# Designing a minibinder against an AP2 domain-containing protein

The target is an AP2 domain-containing protein from Gammaproteobacteria: MAIYDHKYGDLPYFRVFRAWGGTEYQEYVRIKRSRKAAYNKAKAIDEKLAQRQKAYYTAQAYTKEFHMRPDGRIRGVRRIIVRRKGRNPTEVFELRINIPWEDDIRRTTLSIDVHGFDKAFNMAVEKVAEWYGLASDSEAKKAMKASYDVYRLQTDPQANTDKPVKANKQQAEKESSAVQKAKDEIGSFAERLLGDIKKFTGSKK

The starting minibinder is: NKEFSEEEIEELEEAFILFGYSEEFAKKLAESAKRFKEEMPDVSNEDIIKMLIMFYAYGGKEEQLEKFLEKQKKIIKKENQ

All structures and binding effects here are model predictions, and experiments might show something different.

1. We begin with Ala57Tyr, in the binder's third helix, and computed binding goes down. The alanine sits against the target's Phe66 and Phe189, whereas tyrosine leaves both and meets Thr63. A large ring with a polar tip probably fits poorly beside those phenylalanines. The starting design remains our template.

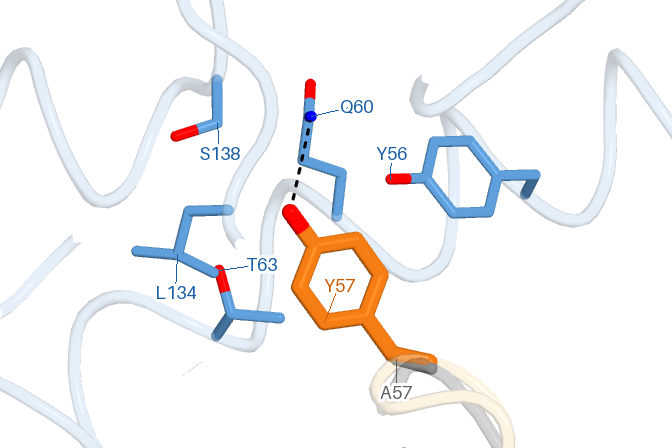
Ala57Tyr near target Gln60 and Thr63, with the old binder overlaid on the new pose; the old side chain is gray, the new one orange and target residues blue. Throughout, dashed lines are the polar contacts of just the one model drawn; the text follows the consensus of the predictions, so the two can differ.

2. Phe19Asp, in the first helix, brings a large predicted loss. The phenylalanine lies against the target's Leu193 and Ile197, and with aspartate there, the binder cannot be placed reliably. The likely cost is trading a hydrophobic ring for a charge that prefers water.

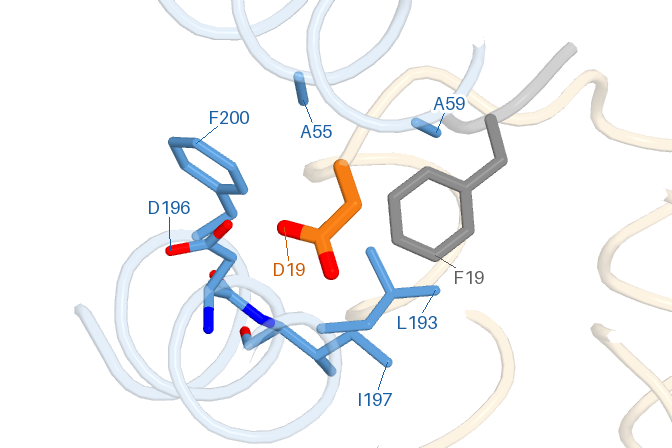
Phe19Asp, overlaid on the template's pose, near target Leu193 and Ile197.

3. Together, Glu14Gln, Glu46Arg and Phe68Asp are expected to reduce affinity sharply. In the template, Glu14 touches target Thr201, Glu46 has no lasting partner, and Phe68, in the fourth helix, rests on target Pro100 and Trp101. The mutant's position is uncertain. Losing the aromatic ring is a natural suspect, but we cannot separate the changes.

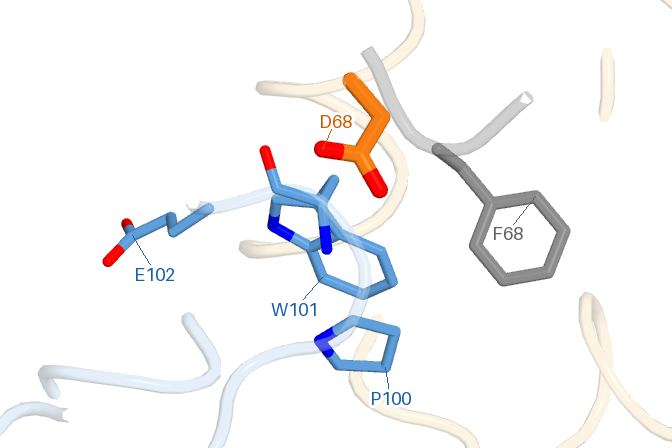
Phe68Asp, overlaid on the template's pose, beside target Pro100 and Trp101.

4. Glu14Ala leaves computed binding about where it was. The shorter side chain gives up the contact with target Thr201, which suggests that this contact contributes little. We keep the glutamate.

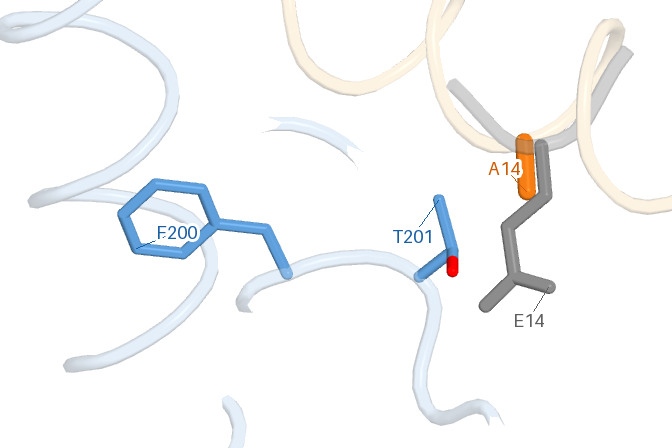
Glu14Ala beside target Phe200 and Thr201.

5. Ala57Leu is expected to enhance affinity. Leucine keeps the target's Phe66 and Phe189 and also reaches Tyr62, Thr63, Ala190 and Leu193, while the neighbouring binder residue, Tyr58, picks up target Ile186. It seems to fill a hydrophobic hollow that alanine leaves partly empty and that the longer, rigid tyrosine cannot settle into. This mutant becomes the template.

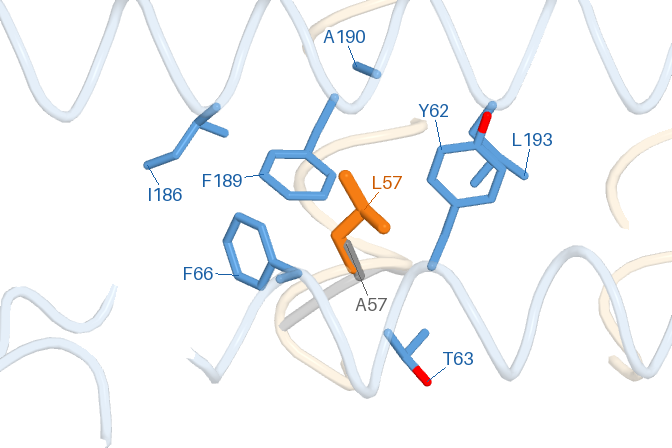
Ala57Leu among target Tyr62, Thr63, Phe66, Phe189, Ala190 and Leu193.

6. The mutant with Phe19Ile, Gly20Ala and Leu57Glu is a far poorer predicted binder, and no dependable binding arrangement emerges. In the template, Phe19 meets target Ala59, Leu193 and Ile197, and Gly20, in a loop, just brushes the target's Tyr56. Glutamate at 57 would put a charge into the hollow we have just filled, a plausible problem, though the other changes may share the blame.

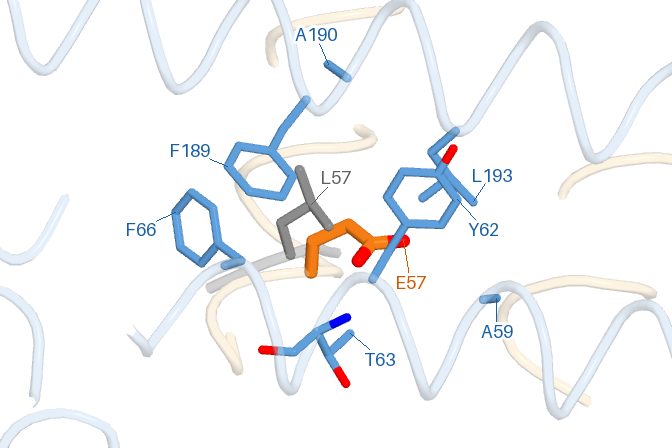
Leu57Glu, overlaid on the template's pose, near target Phe66, Phe189 and Leu193.

7. With Leu57Phe, Tyr58Ile and Ile75Val, computed binding falls steeply. Phe57 retains much of leucine's surroundings but misses target Thr63 and Phe66. Ile58 holds target Phe66, Pro100, Trp101 and Tyr132 but loses Ile186, and position 75 only grazes target Lys183 either way. Hydrogen bonds from binder Tyr56 to target Gln60 and from binder Glu14 to the target's Gly202 backbone also disappear, as does binder Leu18's contact with target Ala55. The new side chains are all hydrophobic, so shape may be the issue.

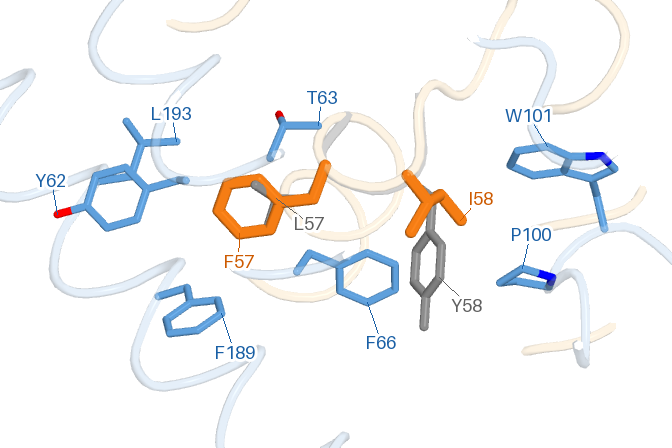
Leu57Phe and Tyr58Ile with target Tyr62, Phe66, Pro100, Trp101 and Phe189.

8. Next come Leu18Lys, Tyr56Leu and Gln64Glu, for a large predicted loss. The template's Leu18 nestles among target Arg52, Ala55, Ile197, Phe200 and Thr201. Its Tyr56 lies against target Ala59, Thr63 and Leu193 and hydrogen-bonds to Gln60, while its Gln64 touches target Trp101. The mutant has no trustworthy placement. Lysine brings charge to a largely nonpolar site and leucine cannot make tyrosine's hydrogen bond, so either could matter.

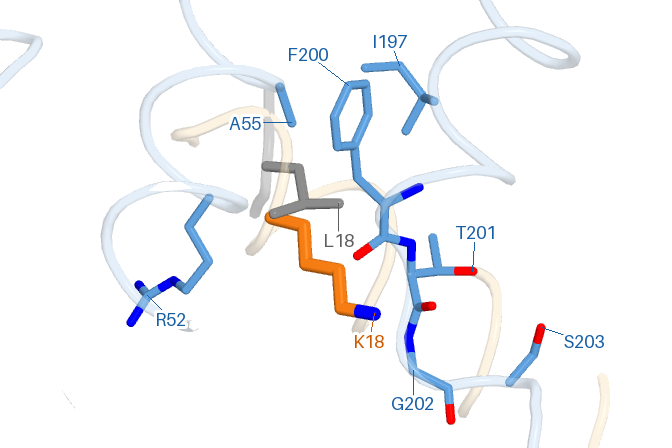
Leu18Lys, overlaid on the template's pose, among target Arg52, Ala55, Ile197 and Phe200.

9. Ile53Phe, in the third helix, makes little difference to predicted affinity. Isoleucine touches the target's Ala190 and Leu193, and the ring extends that reach to Leu194 and Ile197. There appears to be room here, but covering more surface does not automatically pay. The template stands.

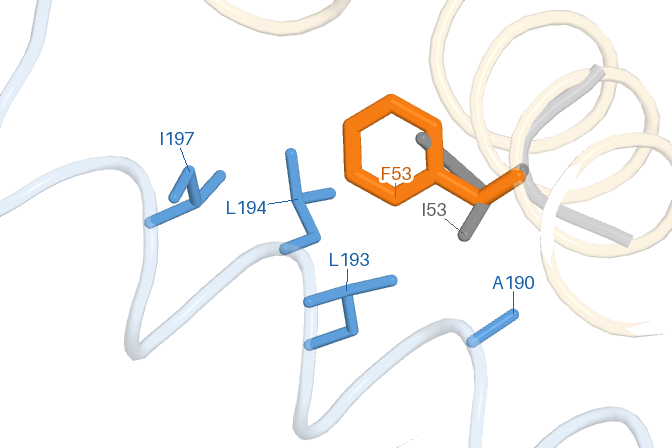
Ile53Phe against target Ala190, Leu193, Leu194 and Ile197.

10. Tyr56His is expected to hurt a great deal. Histidine only skims target Thr63 and Leu193, and it loses Ala59 and the hydrogen bond to Gln60. Next door, binder Leu57 lets go of target Tyr62 and Thr63, and Glu14's bond to the target's Gly202 backbone goes too. Because this is a single change, we can infer that the site wants tyrosine's reach, with a ring for packing and a hydroxyl beyond it.

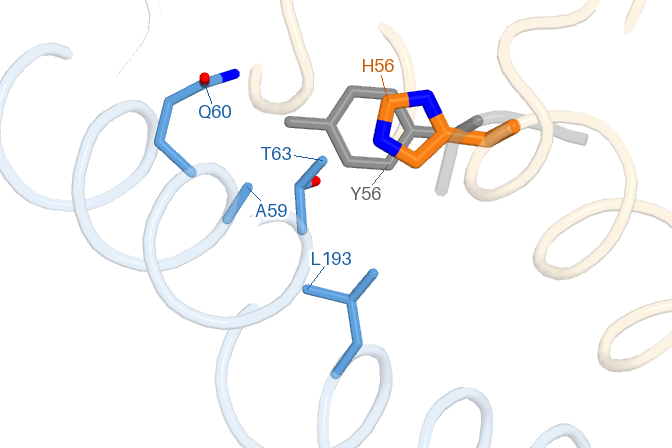
Tyr56His near target Ala59, Gln60, Thr63 and Leu193.

11. Leu29Ile, Ile53Val and Gln64His together give a predicted gain. Position 29, in the second helix, has no persistent target contact before or after. Val53 keeps target Ala190 and Leu193 and adds Leu194. His64, like the glutamine, touches target Trp101, which binder Lys67 now joins. Meanwhile, binder Tyr58 loses target Ile186, and binder Lys71 loses its hydrogen bond to the Ile99 backbone and its packing against Glu102. A histidine ring may suit the tryptophan, but these mixed contacts single out no cause. All three changes pass into the new template.

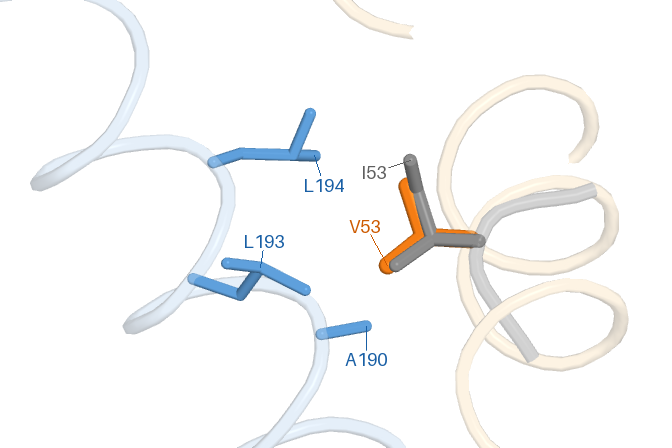
Ile53Val beside target Ala190, Leu193 and Leu194.

12. With Met54Ile, computed binding holds roughly steady. Both side chains meet the target's Ile186, so this spot seems to accept either a flexible or a branched hydrophobic residue. Methionine stays.

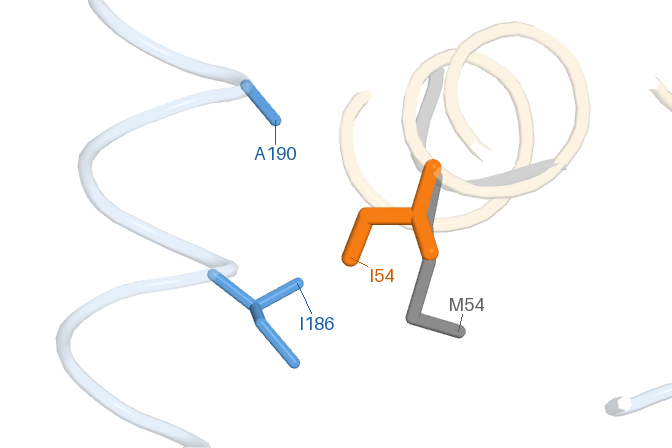
Met54Ile near target Ile186 and Ala190.

13. Combining Ile17Lys, Leu18Lys and Tyr56Leu makes a much poorer predicted binder, and it sits differently on the target. Position 17, previously without a partner, forms a backbone hydrogen bond to target Arg52. Lys18 leaves leucine's site for a salt bridge with target Asp196, and Leu56 makes no lasting contact. Binder Phe19 trades target Ala59 and Ile197 for Phe189. Despite new contacts to target Phe66 and His67 as well, the fresh interactions apparently cannot replace the original packing.

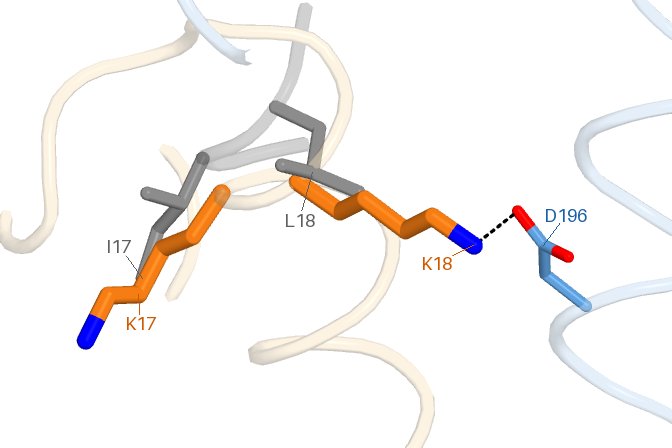
Leu18Lys and Ile17Lys with target Asp196, the old binder overlaid on the new pose.

14. Lys50Tyr, Phe68Val and Glu79Arg send computed binding far down, and where the binder sits becomes unclear. The template's Lys50 lies along target Ala190 and forms a salt bridge with Glu191, while its Glu79 pairs with target Lys183. Tyrosine removes one charge and arginine reverses the other, and valine offers target Pro100 and Trp101 less surface than Phe68 does. Any of these could contribute.

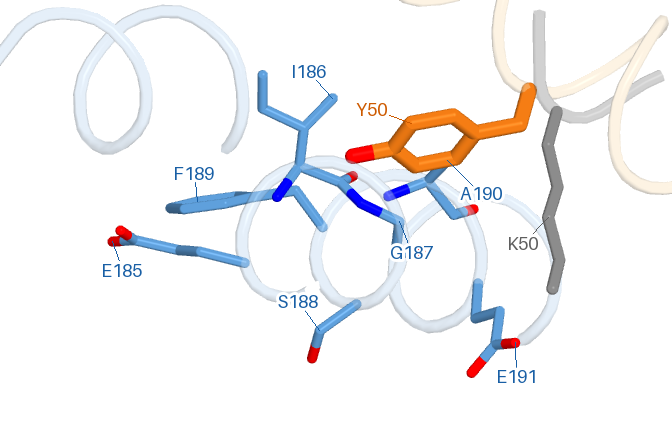
Lys50Tyr, overlaid on the template's pose, near target Ala190 and Glu191.

15. Met51Ile is about neutral for predicted binding. Although it lies in the third helix, neither side chain engages the target consistently. Binder Leu57 regains target Ala190, without evident benefit, and we leave this change behind.

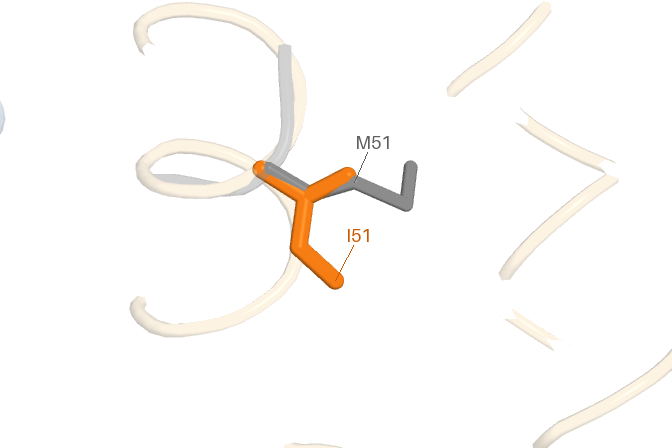
Met51Ile, with no target residue close enough to draw.

16. For Ile17Leu, expected affinity is essentially unchanged. Neither residue holds a contact with the target, which probably explains the tolerance, though binder Lys71 recovers its hydrogen bond to the target's Ile99 backbone. We keep isoleucine.

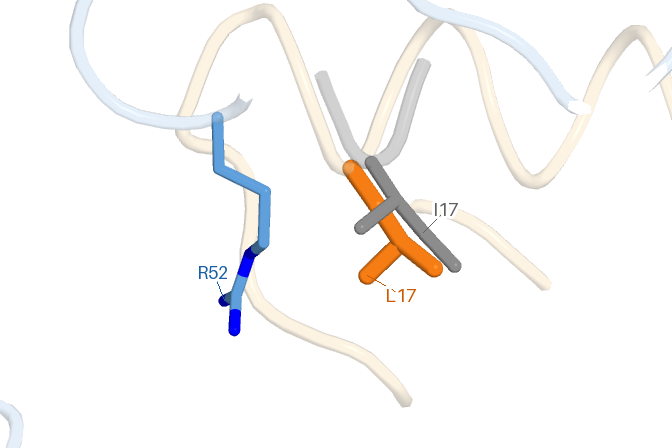
Ile17Leu near target Arg52.

17. Leu18Ile, Gly60Ala and Lys61Tyr are expected to reduce affinity greatly, and the complex cannot be modelled with confidence. In the template, loop residues Gly60 and Lys61 only graze target Trp101 and Gly133, respectively. Isoleucine branches closer to the backbone than leucine and may fit the site by target Ile197 and Phe200 less well. Equally, replacing glycine could strain the loop.

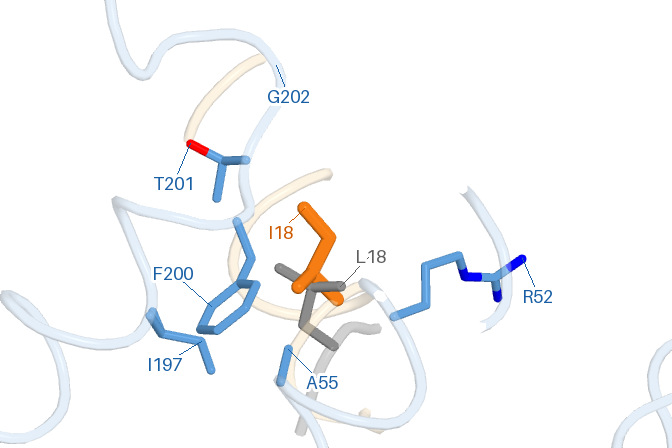
Leu18Ile, overlaid on the template's pose, among target Arg52, Ala55, Ile197 and Phe200.

18. Glu11His, Leu18Pro and Leu57Met produce a large predicted loss, with the binder displaced. Position 11, formerly free of the target, now meets Phe200 and Thr201, but Pro18 merely brushes target Gln51, Arg52 and Ala55. Met57 touches target Tyr62 and Phe189 while giving up Thr63, Phe66 and Leu193, and binder Lys50 no longer lies against target Glu191. Proline may distort the first helix, though its effect is not isolated.

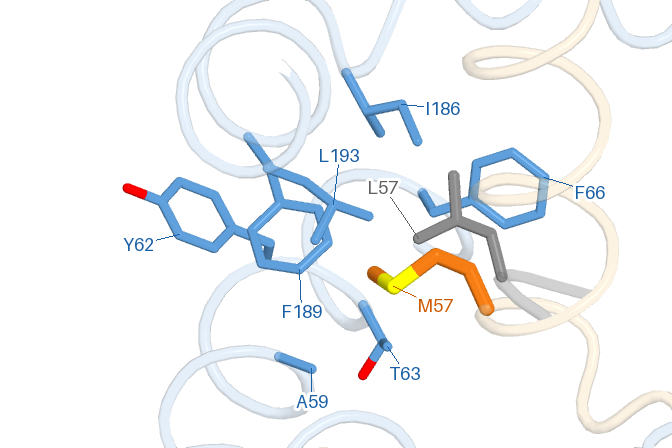
Leu57Met near target Tyr62, Thr63, Phe66, Phe189 and Leu193.

The best design is therefore mutant 11, which carries Leu29Ile, Ile53Val, Ala57Leu and Gln64His. It is a far better predicted binder than the start, and its interface is modelled with confidence.

Its sequence is: NKEFSEEEIEELEEAFILFGYSEEFAKKIAESAKRFKEEMPDVSNEDIIKMLVMFYLYGGKEEHLEKFLEKQKKIIKKENQ

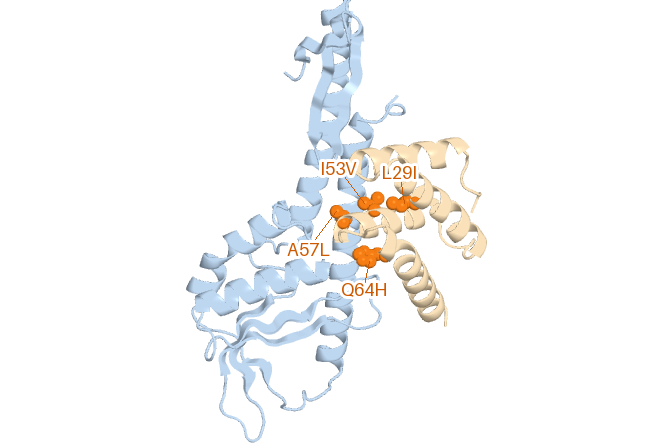
The final complex, with the target pale blue, the binder pale orange and the side chains that differ from the start as orange spheres.

So what does this target want? The predictions favor a well-fitted hydrophobic core, and the clearest evidence comes from single changes: leucine at binder position 57, by target Tyr62, Phe66 and Leu193; phenylalanine at 19, against target Leu193 and Ile197; and tyrosine at 56, hydrogen-bonded to target Gln60.

With less certainty, since these change only in groups, they favor Leu18 by target Ile197 and Phe200, and the rings of Tyr58, His64 and Phe68 around target Trp101. The same caution applies to binder Lys50 and Glu79, which pair with target Glu191 and Lys183. Binder positions 53 and 54 accept more than one hydrophobic shape, and 14, 17 and 51 tolerate the single changes tried.

The predictions argue against charge in the hydrophobic sites, a shorter side chain at 56, a bulky ring at 57 and, tentatively, proline in the first helix. Added contacts alone do not ensure a predicted gain, and the favored side chains are those that fit while leaving their neighbours in place.